# Side-chain requirements for a minibinder against an Rrf2 family regulator

A protein surface rich in isoleucine and leucine poses a problem of fit: its nonpolar side chains offer much to bury but few directional interactions to set a partner in place. Such a surface, interspersed with aromatic and polar residues, forms the site considered here on an Rrf2 family transcriptional regulator from unclassified Candidatus Gracilibacteria. All structures and binding outcomes described are computed predictions rather than measurements.

Target sequence: MIKLSRKGDYAIKTLIYMANDDSGDIFKIANISKKLQISESLLRRIISELEKSGIINTKKGRRGGIVIGKELSEISIFDILSATGEELGIKNCTKGVYCENQDFCDTSGIYNTLQKSFNGVLKLYTLDKIIKKS

The starting minibinder has 82 residues and meets the target with four helices: GSPEFDFLMRDLQALFKLFNFFQSKEGEALFKKLAREMKKAGDYSKKAMIRVGKRLMKAASKYVKNKKALKKFLNAYIAALN

Structure prediction before any mutation:
């Protein structure tokens, strides 16, 4: 059974928490770790991966921390899960891995369409649609 | 904490349940059956693929109760055929 990984789940929760915060846009990792009950070591790995993709930026210095690095409308659930290495392929053939037992899989057309559909729906869920600012 | 967030979480849960159905033994058996029917009929048209998508969603509705999420997925499926 395919399930959202712990890292993928925590990445989504972290970004939603940051996007919903009214008090400001600079966050300390230790405070997020405490609030969301995510280990600091795992959270730092998640932030590193999100930073490599430009979803999060770090600010240096005593008043530094992390910030969301893009417009909320430019960050989809698909982007977050891709950045953290989530395996979203329905079958190996749809992940780009060679399907060893066939030159052409009888069901491949159906699986390819389902994969495009799944990815497309994930791209519709952008952070700006998830939060409500007054 | 917002209604929009609650709807997102319900939609994501439904989407992953649908993903699990596609990977299940029941889902795989249905894919193979539908693929064999298309091959036997020689019909790989967009219309035939839409019927396949609708049959897949009907079968998935036993496990995925969020009708809005299923409709959203089917619309994406039809769009992916273009």
């Amino acid at each position: 059974m395919i399930k959202l990984s712990r890292k993928g789940d925590y990445a989504i929760k972290t970004l939603i928490y940051m996007a919903n915060d009214d008090s400001g846009d600079i966050f300390k990792i230790a405070n997020i770790s405490k609030k969301l009950q995510i280990s600091e070591s795992l959270l730092r790995r998640i932030i590193s991966e999100l930073e490599k993709s430009g979803i999060i930026n770090t600010k240096k210095g005593r008043r530094g921390g992390i910030v969301i690095g893009k417009e909320l409308s430019e960050i989809s659930i698909f982007d977050i899960l891709s950045a953290t290495g989530e395996e979203l392929g329905i079958k190996n053939c749809t992940k780009g891995v060679y399907c060893e037992n066939q030159d052409f899989c009888d069901t491949s057309g159906i699986y390819n369409t389902l994969q495009k559909s799944f990815n497309g729906v994930l791209k519709l869920y952008t952070l700006d649609k998830i939060i409500k600012k007054s | 904490g917002s209604p929009e967030f609650d709807f997102l979480m319900r939609d994501l849960q439904a989407l992953f349940k649908l993903f699990n159905f596609f990977q299940s033994k029941e889902g795989e058996a249905l894919f193979k059956k539908l693929a064999r029917e298309m091959k036997k009929a020689g019909d790989y048209s967009k219309k035939a693929m839409i019927r396949v998508g609708k049959r897949l969603m009907k079968a998935a509705s036993k496990y995925v109760k969020n009708k809005k999420a299923l409709k959203k997925f089917l619309n994406a499926y039809i769009a992916a055929l273009n």

Each design is made from the best design so far and compared with it.

## Helix 1 and the flanking helices 2 and 3

The first design carries F19M in helix 1, where the binder's Phe19 rests against target Ile2, Leu88, Gly89, Ile90 and Phe118. According to the structural model, F19M increases binding, and it is carried forward. Met19 keeps target Ile90 and Phe118, while binder Phe16 gains contact with target Ile2. A flexible thioether may settle between these loop and helix residues more easily than a rigid ring.

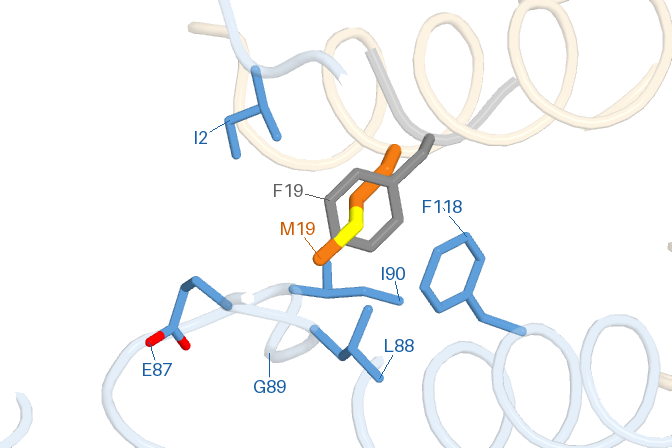
F19M, with the old side chain in gray, the new one in orange, and target residues including Ile2, Ile90 and Phe118 in blue. Here and below, any dashes link polar atoms that lie close in one sampled model; the text counts only contacts that most of the models share.

K32S shortens a lysine in binder helix 2 that only grazes target Thr107. The variant's predicted affinity roughly matches that of the best design so far, and lysine stays. Ser32 is equally peripheral, suggesting that neither length nor positive charge matters much here.

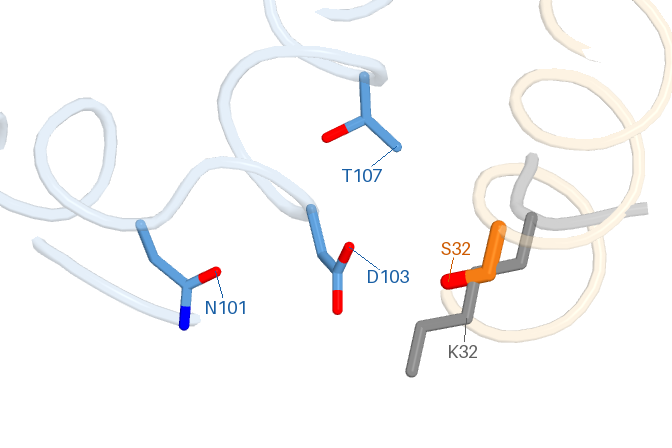
K32S beside target Asn101, Asp103 and Thr107.

L12T places a small, polar side chain in helix 1, where binder Leu12 meets target Ile77. The mutation deserves attention because it impairs predicted binding, and it is dropped. Thr12 loses Ile77 and only brushes target Leu4 and Tyr125. Although binder Leu15 gains target Leu122, threonine probably leaves a nonpolar space underfilled.

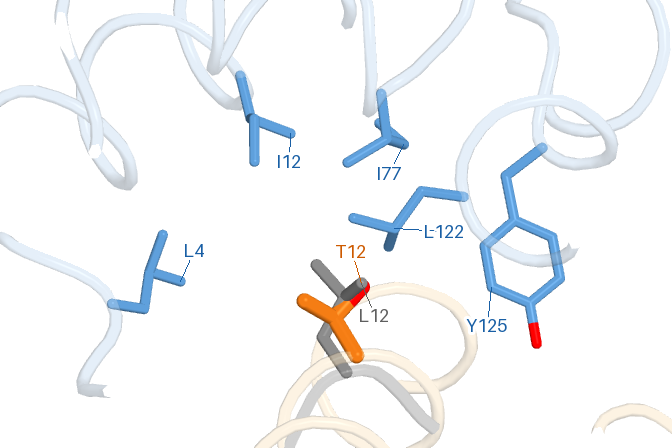
L12T among target Leu4, Ile77, Leu122 and Tyr125.

The next design pairs L8V with M49W. Binder Leu8, in helix 1, lies against target Ile77, Tyr125 and Ile130, while Met49, in helix 3, touches target Ile110. Against the target, the pair makes for an essentially unchanged binder in the model and is not kept. Val8 retains Ile77 and Ile130, Trp49 retains Ile110, and binder Ala35 loses target Thr107. Both mutations may be tolerated, though opposing effects could also cancel.

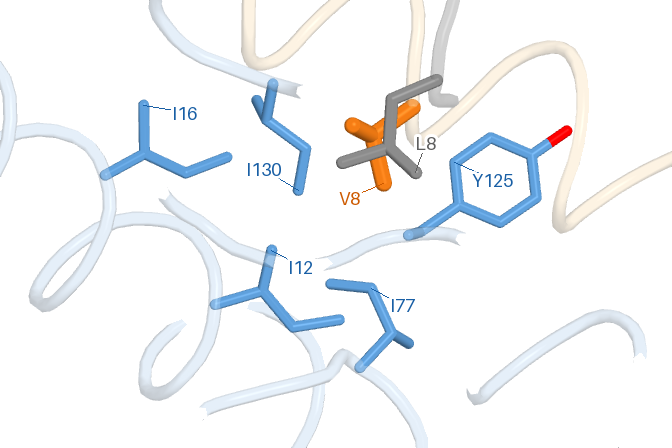
L8V near target Ile77, Tyr125 and Ile130.

F5Y adds a hydroxyl to binder Phe5, a helix 1 ring lying across target Ile12, Lys13 and Ile16. It leaves the predicted hold on the target tighter and joins F19M in the best design so far. Tyr5 preserves the ring's packing and forms a hydrogen bond to target Asp9, while binder Met9 gains target Ile12. The likely advantage is a polar interaction added without sacrificing nonpolar contact.

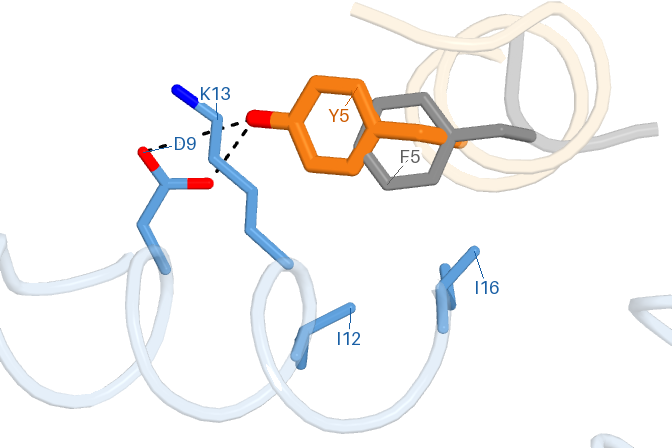
F5Y with target Asp9, Ile12, Lys13 and Ile16.

L8Y introduces the same side chain one turn along, where binder Leu8 contacts target Ile77, Tyr125 and Ile130. The structural model indicates that binding decreases, so leucine remains. Tyr8 hydrogen-bonds to the backbone of target Lys129 but gives up Ile77, and binder Met9 loses target Ile12. The new bond apparently cannot repay the lost packing, a reading consistent with the tolerated valine, which keeps Ile77.

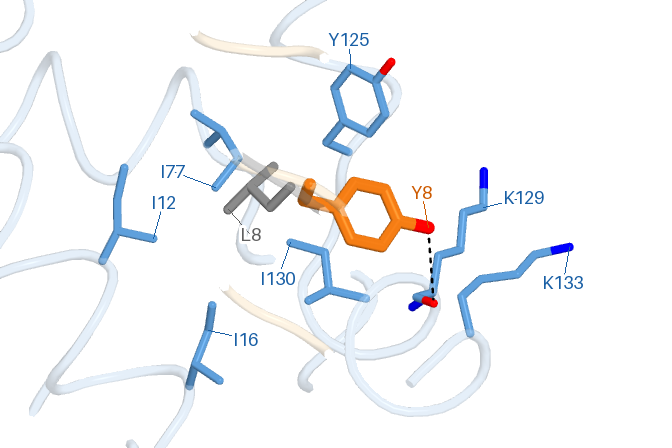
L8Y with target Ile77, Tyr125, Lys129 and Ile130.

F7R replaces the neighboring binder Phe7, which has only slight contact with target Lys133. For this variant, computed affinity is about level with the best design so far, which stands. Arg7 donates a hydrogen bond to the backbone of target Lys132, and binder Leu15 gains target Phe118 and Leu122. These additions bring no evident benefit; a bond so near the chain's end may be readily replaced by water.

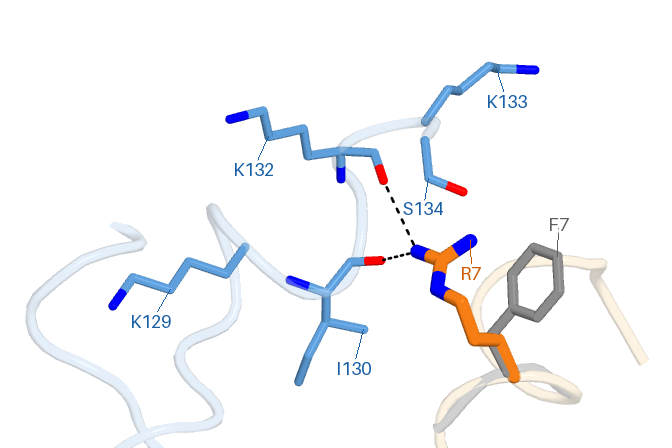
F7R beside target Lys132, Lys133 and Ser134.

## Around target Phe118, Ile77 and Ile110

F73N exchanges a ring for a small amide in helix 4, where binder Phe73 covers target Leu114, Ser117 and Phe118. The case is instructive because predicted binding hardly moves; the mutation is not adopted. Asn73 keeps only Phe118, binder Phe16 loses that same ring, and binder Tyr77 loses its backbone hydrogen bond to target Ser117. Binder Leu18 and Phe22 now reach Phe118, however, which may compensate.

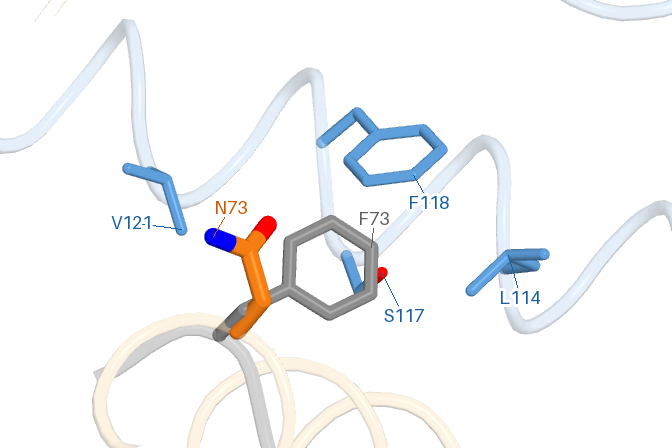
F73N facing target Leu114, Ser117, Phe118 and Val121.

L8W and M19I alter helix 1 together. In the best design so far, binder Leu8 touches target Ile77, Tyr125 and Ile130, and Met19 touches target Ile2, Ile90 and Phe118. The combination is predicted to make a worse binder and is set aside. Ile19 keeps methionine's partners, but Trp8 loses Ile77, and binder Gln23 loses target Ile90. The parallel with L8Y suggests that large rings fit poorly at position 8, although branching at position 19 could also contribute.

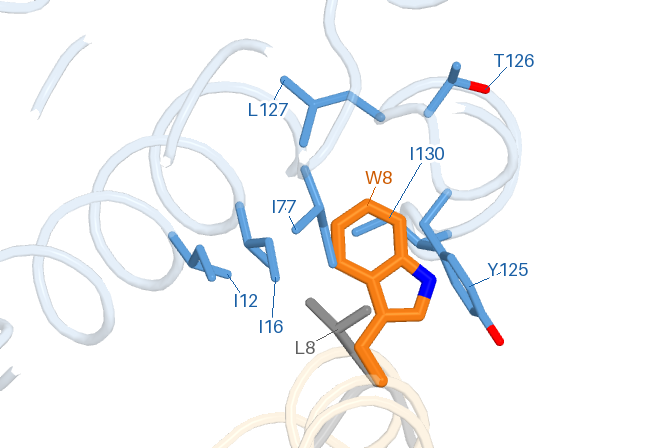
L8W among target Ile12, Ile16, Ile77, Tyr125 and Ile130.

M49Q substitutes a polar side chain of similar length for binder Met49, which leans on target Ile110 from helix 3. It leaves the modelled hold much as it was, and methionine is retained. Gln49 has no persistent partner on the target, while binder Leu15 gains target Phe118. The methionine contact seems dispensable, perhaps because binder Phe31 and Val52 also cover Ile110.

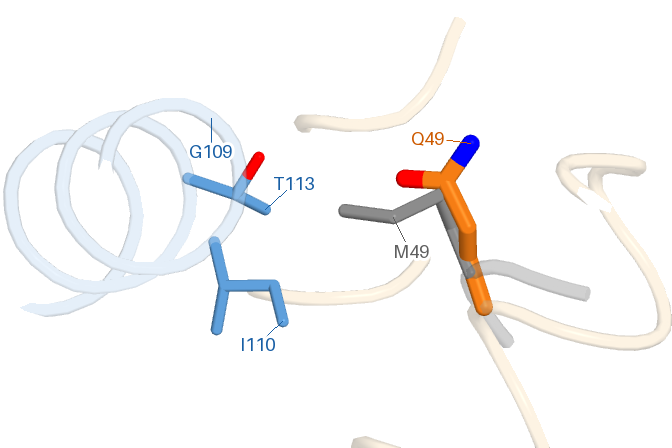
M49Q near target Gly109, Ile110 and Thr113.

Another design combines M9I in helix 1 with V52E in helix 3. Binder Met9 contacts target Leu4 and Ile12, and Val52 contacts target Ile110. According to the model, binding is largely unaffected, and neither mutation is kept. Ile9 only skims target Leu4 and Asp9, and Glu52 makes no lasting contact. Binder Leu56 loses target Leu114, while Leu15 gains target Phe118. The contacts do not explain why these losses cost so little.

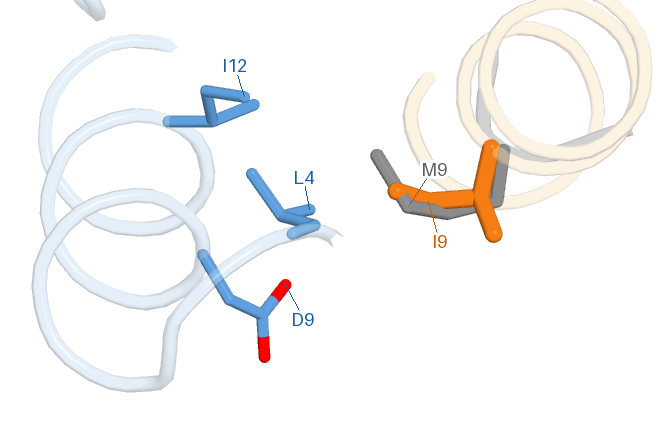
M9I with target Leu4, Asp9 and Ile12.

## The helix 1 face and the rim of the site

E4A trims binder Glu4, near the start of helix 1, which hydrogen-bonds to target Asn20 and lies against Ile130 and Ile131. The variant's expected affinity is comparable to that of the best design so far, so glutamate stays. Ala4 keeps only Ile130, while binder Leu15 gains target Phe118 and Leu122. The lost hydrogen bond may be worth little more than the cost of stripping water from a carboxylate.

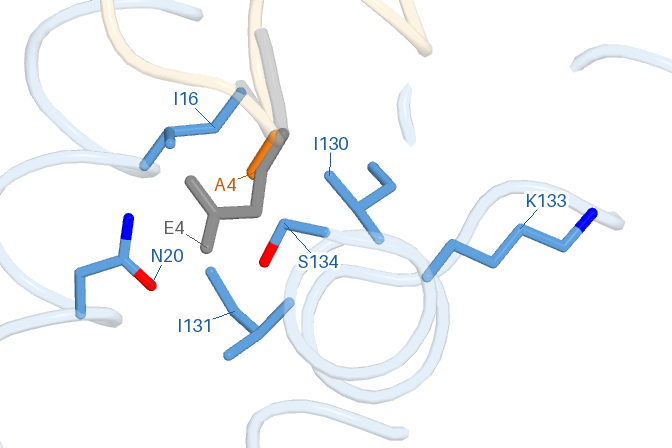
E4A beside target Asn20, Ile130 and Ile131.

L12F and M19L change two nonpolar residues of binder helix 1: Leu12, against target Ile77, and Met19, against target Ile2, Ile90 and Phe118. The pair merits a look because it weakens computed binding; it is discarded. Phe12 adds target Leu122 and Tyr125, and Leu19 keeps methionine's partners. Binder Leu15 and Phe22 gain target Phe118 and Ile90 respectively, but Met9 loses target Ile12. Crowding by the ring or reduced flexibility at position 19 might outweigh the added contacts, and the two cannot be separated.

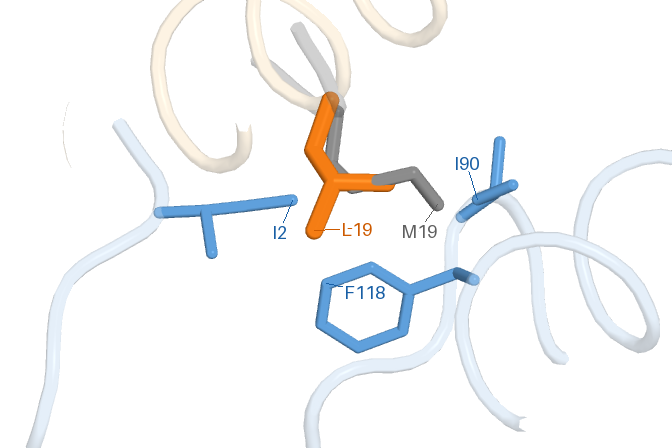
M19L with target Ile2, Ile90 and Phe118.

E28I and K32R both lie in helix 2, where binder Glu28 and Lys32 make glancing contact with target Tyr111 and Thr107 respectively. Together they make for a binder of much the same predicted strength and are not carried forward. Ile28 settles against target Phe104, and Arg32 just reaches target Asp103 and Phe104. Binder Phe22 gains packing and a backbone hydrogen bond with target Tyr111, whereas binder Phe31 and Leu56 lose target Leu114, and Gln23 loses target Ile2. Gains and losses plausibly balance.

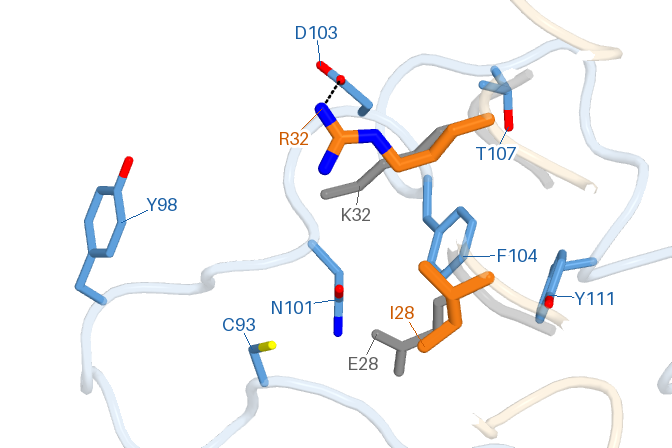
E28I and K32R near target Asp103, Phe104, Thr107 and Tyr111.

A76Q lengthens binder Ala76, which sits against target Ser117 from helix 4. The predicted hold stays about as it was, and alanine is retained. Gln76 extends from Ser117 to target Gly120, Val121 and Leu124, and binder Phe73 also gains Val121. Laying a polar amide over largely nonpolar surface may cost as much as the broader contact returns.

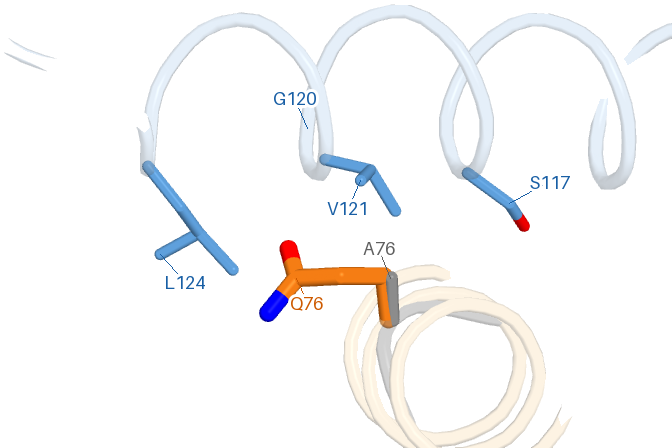
A76Q facing target Ser117, Gly120, Val121 and Leu124.

F7R appears again, now with A69I in helix 4. Binder Phe7 only grazes target Lys133, and Ala69 has no consistent target contact. According to the structural model, the pair increases binding, and both mutations are kept. Arg7 again bonds to the backbone of target Lys132, binder Leu15 gains target Phe118 and Leu122, and Ile69 lightly touches target Tyr125. Since F7R alone has little effect on the same background, the gain probably depends on A69I, alone or with Arg7. So slight a contact does not explain it, though isoleucine might improve packing within the binder.

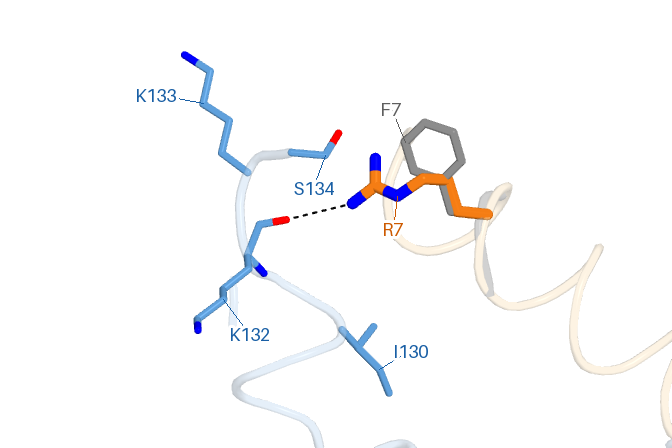
F7R with target Ile130, Lys132, Lys133 and Ser134.

## The interface as a whole

The best design overall carries F5Y, F7R, F19M and A69I. It is predicted to bind far better than the starting design, and its interface is modelled with confidence.

Final sequence: GSPEYDRLMRDLQALFKLMNFFQSKEGEALFKKLAREMKKAGDYSKKAMIRVGKRLMKAASKYVKNKKILKKFLNAYIAALN

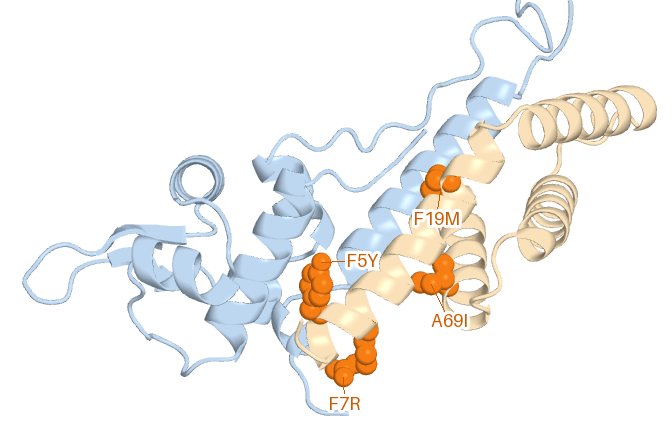
The whole final complex, with the target in pale blue, the binder in pale orange, and the side chains changed by F5Y, F7R, F19M and A69I as orange spheres.

The predictions favor a closely fitted, mostly nonpolar face on binder helix 1. Position 5 does better with tyrosine, which packs on the target helix while bonding to its Asp9. Positions 8 and 12 suit medium-sized aliphatic side chains that reach target Ile77, and position 19 prefers methionine to phenylalanine beside target Ile90 and Phe118. Isoleucine at 69 is favored in combination with arginine at 7. Binder Asp11, Leu15, Phe16, Asn20, Phe31 and Tyr77 also carry the modelled interface, although no design tests their replacement.

Binder positions 4, 32, 49, 73 and 76 tolerate the single mutations examined, as do 9, 28 and 52 within paired mutations, so contacts gained or lost there are a poor guide to predicted affinity. The predictions argue against a small polar residue at 12 and a large ring at 8, and, less certainly, against a ring at 12 or a branched side chain at 19. Around target Ile77 in particular, they favor a side chain that fits over one that is merely larger.